User: What surface of the DUF3467 domain-containing protein from Rubinisphaera does this minibinder cover?

Target: MAKDNPAAEQTGDSSQVRISIDDTNVQAIYANMCRVNSTPEEVILDLALNPNPVGTPPSQIRISQRVILNHYTAKRLASLLAATVQRHEQTFGPLETDVRKRVRQQQGE

Starting binder: DYEGYTAEELAIVAREMIRGLRVLVRFQGKDNPQSQEVIEIIERLLSSALELDPDNPRVHRLMARLEEIINN

Computed backbone of the complex, before any changes:
């Protein structure tokens, strides 16, 4: 085998690179709520699990994870998320964020 | 009681959370505190949905899916 892939942009990038991602010790969270704040210096993304996902929200919600991003990284993340959501909607139909409207779209689950 | 929500609306939210729970359990097991917290929320949603519509087949299927995750 010799060297890795000569064409970096031909997909399969993860199969050809020597750098690996070690995700064996990552702590995962499930989040159903987020908020975003920013200053001129950074973007702060907060992720949380709202224990009452419908109905009256609790008076307090604990932030599960806070991520600090510079604005360039935040811009890249926003683009990646938008593209991911767009592909999902092309395949499965619009993601309706209002649960009452979503009931009709539950077909096929 | 989730005032003003129907069994179908509660079931949809529960289904979404069950899908997330499967991923979370795959990464860190069902006994992990994060997994347990999500399980408790799903149980409340499905219990309330069952009270509103005891014969709802989607609610019963979702309960079975949750039991499979919890017991395996």
């Amino acid at each position: 085998m010799a060297k890795d892939n000569p064409a970096a942009e031909q997909t399969g990038d993860s199969s050809q690179v020597r750098i690996s991602i070690d995700d064996t010790n990552v702590q995962a969270i499930y989040a159903n709520m987020c908020r975003v704040n920013s200053t001129p210096e950074e973007v702060i993304l907060d992720l949380a699990l709202n224990p009452n996902p419908v109905g009256t929200p609790p008076s307090q919600i604990r932030i599960s994870q806070r991520v600090i991003l510079n604005h360039y990284t935040a811009k890249r993340l926003a683009s990646l998320l938008a593209a991911t959501v767009q592909r999902h909607e092309q395949t499965f139909g619009p993601l309706e964020t209002d649960v009452r409207k979503r009931v009709r779209q539950q077909q096929g689950e | 009681d989730y005032e003003g929500y129907t069994a179908e609306e509660l079931a949809i939210v529960a289904r979404e959370m069950i899908r997330g729970l499967r991923v979370l359990v795959r990464f860190q097991g069902k006994d992990n505190p994060q997994s347990q917290e999500v399980i408790e929320i799903i149980e409340r949603l499905l219990s309330s949905a069952l009270e509103l519509d005891p014969d709802n087949p989607r609610v019963h299927r979702l309960m079975a899916r949750l039991e499979e995750i919890i017991n395996n």

Reply: It spans three patches of the target: a loop around A28, I29 and Y30, a proline-rich loop from L49 to G55, and a helix carrying V99, R100, R102 and V103. The binder's opening loop and first helix meet the target's helix and V54, the far end of that first helix reaches A28, and the second helix lies across both target loops. All structures and outcomes here come from a computer model, and none is measured in an assay.

User: What does Q28->Y/Q34->W do to the starting binder?

Reply: Computed binding goes down sharply. The binder's Q28, on the first helix, hydrogen-bonds to the backbone of target A28. Tyrosine keeps that bond and reaches the backbone of V26 and Q27 too. On the second helix, W34 stays against target I29 and adds S64. These gains don't explain the drop, and the mutant can't separate the two substitutions.

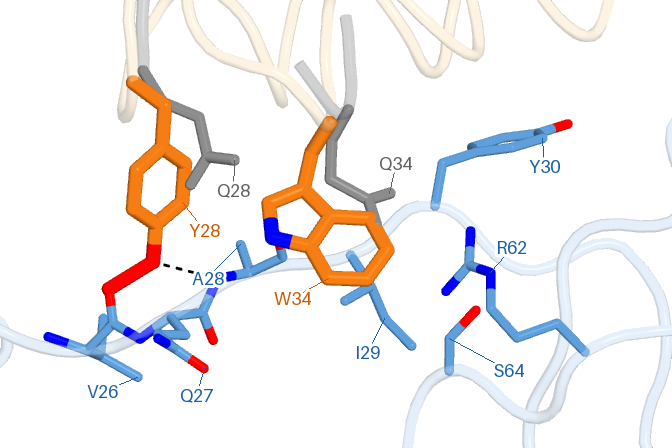
Q28->Y/Q34->W near target V26 to Y30 and S64, with old side chains in gray, new ones in orange and target residues in blue. Here and below, any dashes link polar atoms that lie close in one sampled model; a bond that most other predictions lack is treated as absent in the text.

User: What about R44->Y, on the second helix?

Reply: Predicted binding is about the same. Arginine donates a hydrogen bond to the backbone of target P51, while tyrosine finds no lasting partner. That bond appears dispensable.

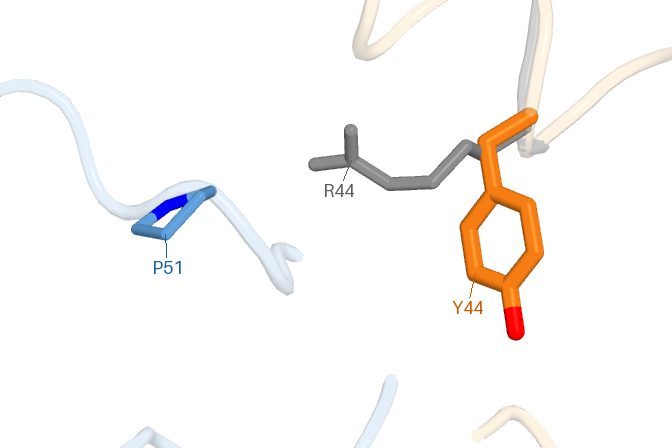
R44->Y beside target P51.

User: And G20->Y, in the first helix?

Reply: Predicted binding is much weaker. Glycine only grazes target Y30, whereas tyrosine rests against it. Elsewhere, the binder's G4 and E9 lose their hold on target R100, salt bridge included, although Y5 gains a hydrogen bond to it. A ring may be too bulky here, shifting how the whole helix sits.

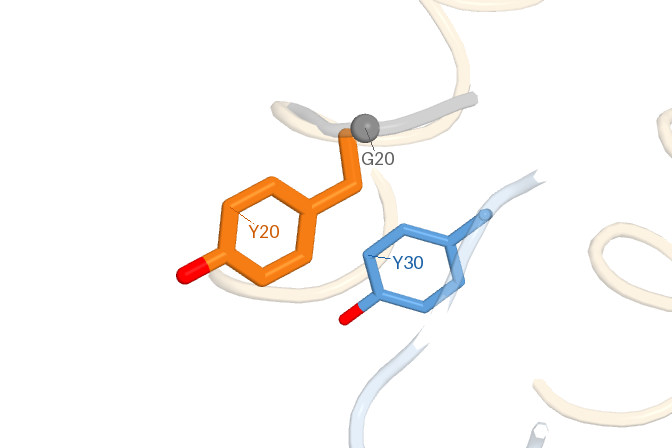
G20->Y beside target Y30.

User: How does M17->H/I41->V fare?

Reply: Computed binding hardly moves. On the first helix, histidine keeps methionine's contact with target Y30, adds P53 and hydrogen-bonds to N32. On the second, valine touches the same target L49, P51 and P53 as isoleucine, so a smaller branched side chain seems able to cover that nonpolar patch.

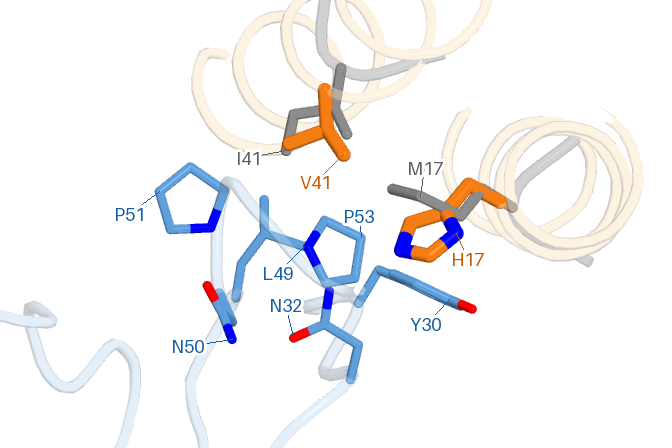
M17->H/I41->V among target Y30, N32, L49, P51 and P53.

User: What happens with R19->T/L24->Y, both in the first helix?

Reply: There is no clear change in predicted binding. Neither residue at binder position 19 engages the target. Y24 retains leucine's contacts with target A28 and I29, adding Y30 and a hydrogen bond to the A28 backbone, while the binder's M17 shifts from Y30 to P53. There seems to be room for a ring, without evident benefit.

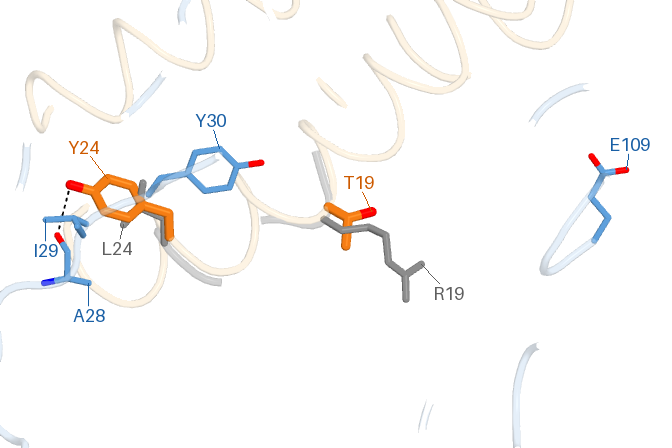
R19->T/L24->Y with target A28, I29 and Y30.

User: And R44->S?

Reply: Computed binding holds level. Serine, like tyrosine, gives up the bond to the backbone of target P51 and replaces it with nothing. With both a small and a large replacement tolerated, this arginine probably contributes little.

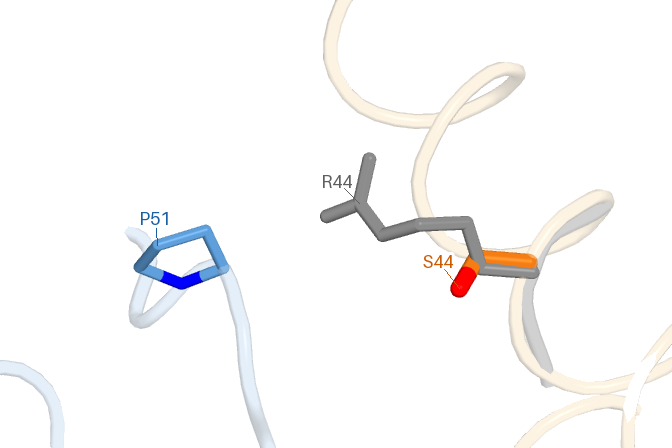
R44->S beside target P51.

User: What does Y5->I/Q28->Y do?

Reply: Predicted binding is weaker. In the binder's opening loop, Y5 lies against target V54, G55 and R100, and isoleucine no longer reaches R100. Nearby, binder Y2 leaves V54 and G4 loses its backbone bond to R100. Y28 still touches target A28 but bonds to the V26 backbone instead. A loosened opening loop could be responsible, though Y28 appears in an earlier weakened mutant too.

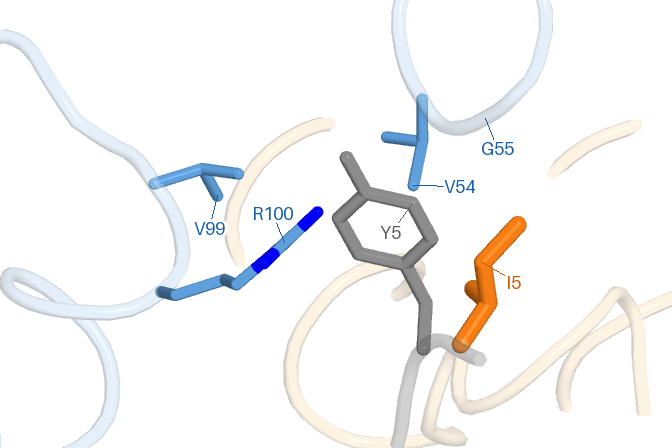
Y5->I with target V54, G55, V99 and R100.

User: What about Y2->K, in that same loop?

Reply: Computed binding goes up, and this mutant becomes the current lead. Tyrosine leans on target V54, whereas lysine hydrogen-bonds to N52, and the binder's L45 now reaches V54. The long, flexible side chain may help by finding a polar partner while the second helix covers the valine.

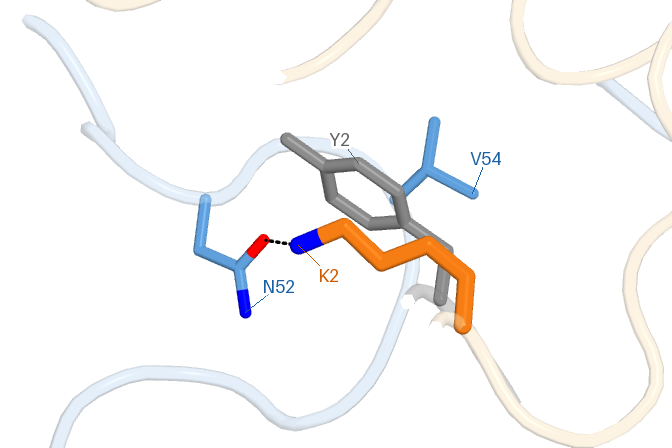
Y2->K near target N52 and V54.

User: With K2 carried forward, how does E3->Y/Q28->L compare?

Reply: Predicted binding is weaker than the current lead's. The binder's E3 only brushes target R100, and tyrosine makes no stable contact. L28 still touches target A28, and binder F27 gains V26, but leucine's side chain cannot hydrogen-bond to the A28 backbone. Losing that bond may matter, as may removing a negative charge near R100.

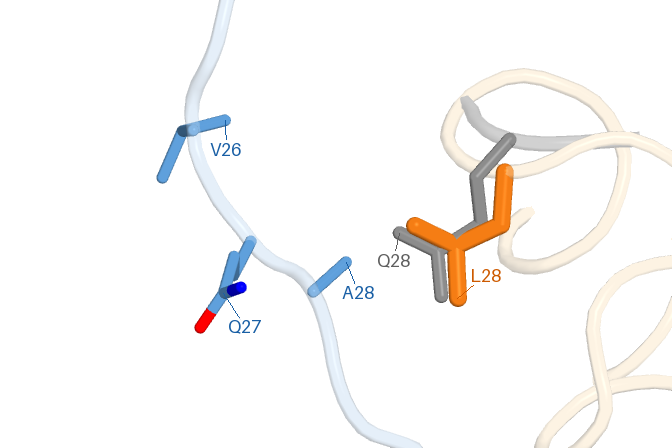
Q28->L beside target V26, Q27 and A28.

User: And Y5->F/I12->V?

Reply: Computed binding is essentially unchanged. Phenylalanine preserves the contacts with target V54, G55 and R100, suggesting that the hydroxyl is optional. On the first helix, shortening I12 to valine gives up target R102 and Q106 but keeps V103, which may be the contact that counts.

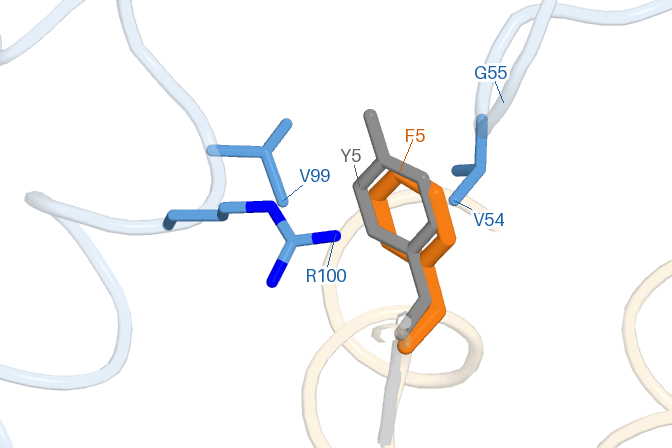
Y5->F with target V54, G55, V99 and R100.

User: What comes of Q28->L/L45->Y?

Reply: Computed binding goes down. L28 again lacks the bond to target A28. On the second helix, Y45 keeps leucine's contacts with target P53 and V54 and hydrogen-bonds to N52 and the V54 backbone. However, the binder's L10 loses V54, and its V13 loses P53 and V99. The ring may crowd the first helix, but both L28 mutants fall behind, so tyrosine can't be singled out.

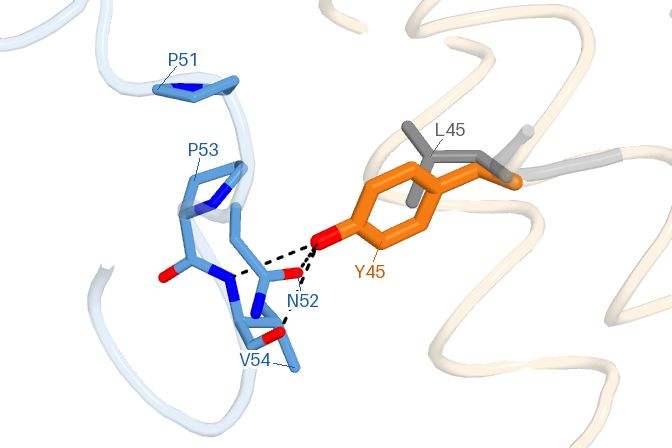
L45->Y along target P51 to V54.

User: How about L10->V/Q34->W?

Reply: Predicted binding stays close to the current lead's. On the first helix, valine all but loses leucine's contact with target V54. Tryptophan keeps target I29 and spreads to Q27, R62 and S64. Since W34 is tolerated here, the earlier sharp drop may owe more to Y28, or to the two rings together.

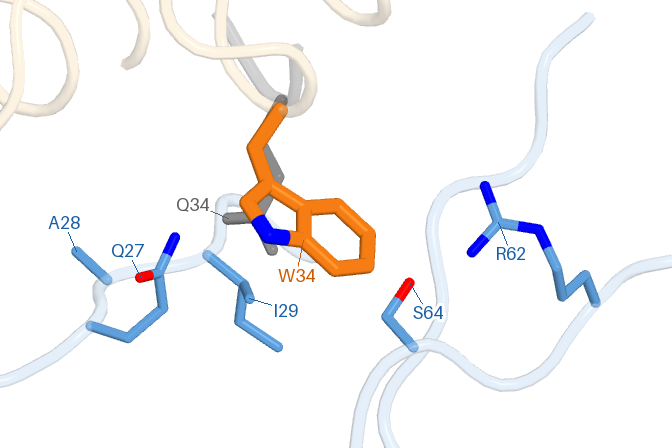
Q34->W among target Q27, I29, R62 and S64.

User: Does R58->Y, on the third helix, change anything?

Reply: Computed binding is much as before. Arginine only skims target Q106, and tyrosine makes no consistent contact, as fits a position at the rim of the interface.

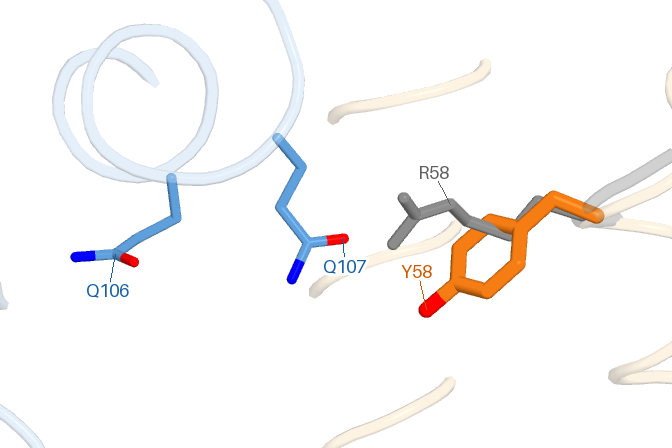
R58->Y near target Q106 and Q107.

User: What about G20->I?

Reply: Predicted binding is weaker. Isoleucine presses against target Y30, which glycine scarcely meets, but the binder's L24 loses target I29 and its F27 loses A28. As with tyrosine, added bulk seems to push the helix out of place. Having no side chain, glycine probably allows a closer approach.

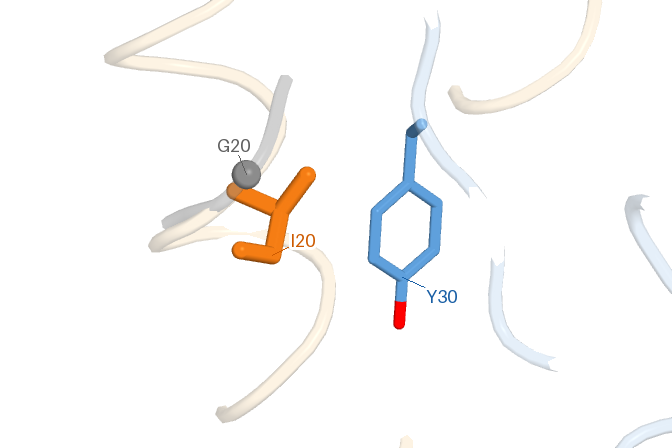
G20->I beside target Y30.

User: And K2->F/Q28->E?

Reply: Predicted binding is stronger, making this the current lead. F2 trades lysine's bond to target N52 for nonpolar contact with V54. E28 keeps the hydrogen bond to the target's A28 backbone and also touches Q27. The binder's Y5 gains a bond to the G55 backbone, its Q34 reaches Y30 and its M17 moves from Y30 to P53, while L10 and V13 leave V54. Glutamate preserves glutamine's shape and polarity, which may suit an exposed backbone, but neither substitution can be credited alone.

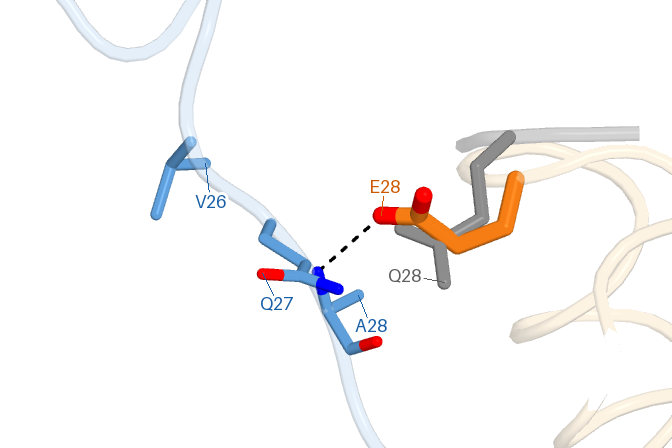
Q28->E beside target V26, Q27 and A28.

User: With F2 and E28 in place, what does E9->R do?

Reply: Computed binding goes down. E9, on the first helix, forms a salt bridge with target R100 and touches V103. Arginine loses both, instead contacting V54 and V99 and bonding to the R100 backbone. The binder's F2 and Y5 come off V54, and G4 loses its bond to R100. Placing a positive charge beside R100 probably unsettles the opening loop.

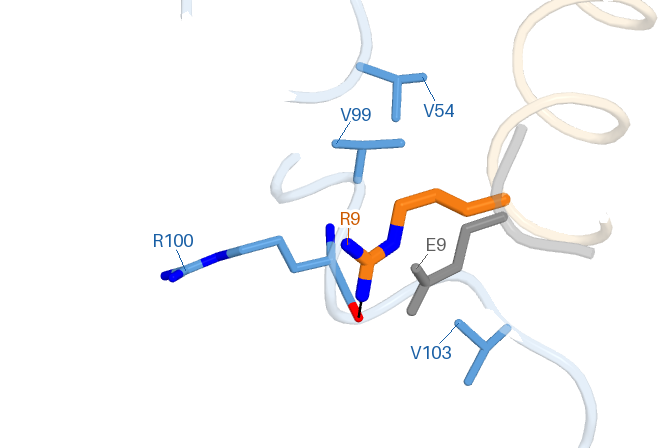
E9->R among target V54, V99, R100 and V103.

User: Which design is best overall?

Reply: The one differing from the start by Y2->F/Q28->E, reached by way of K2. Its predicted binding is stronger than the starting binder's, and its interface is modelled with confidence.

Final binder: DFEGYTAEELAIVAREMIRGLRVLVRFEGKDNPQSQEVIEIIERLLSSALELDPDNPRVHRLMARLEEIINN

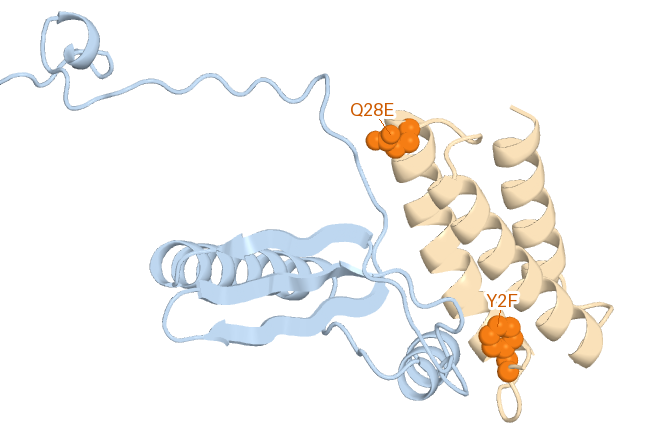
The whole final complex, with the target in pale blue, the binder in pale orange and the side chains changed by Y2->F/Q28->E as orange spheres.

User: So what does this target want from a binder?

Reply: The predictions favor an acidic residue at binder position 9, facing target R100, and an aromatic ring at 5, between R100 and the target's V54 and G55. Position 28 does best with glutamate or glutamine against the A28 backbone. At position 2, lysine improves on tyrosine, and phenylalanine paired with E28 does better still.

Nonpolar side chains at binder positions 12, 13, 41 and 45 cover the target's V103, V99 and proline-rich loop, with valine tolerated at 12 and 41. The salt bridges from binder E16 to target R102 and from E37 to R62 persist in the final design, though their importance is untested. Positions 44 and 58 look forgiving.

The predictions argue against bulk in place of binder G20 and against a positive charge at 9. Tyrosine and leucine at 28 also look unfavorable, although they appear only alongside other substitutions. Extra contacts alone are a poor guide, since several mutants gain them locally while losing their grip elsewhere.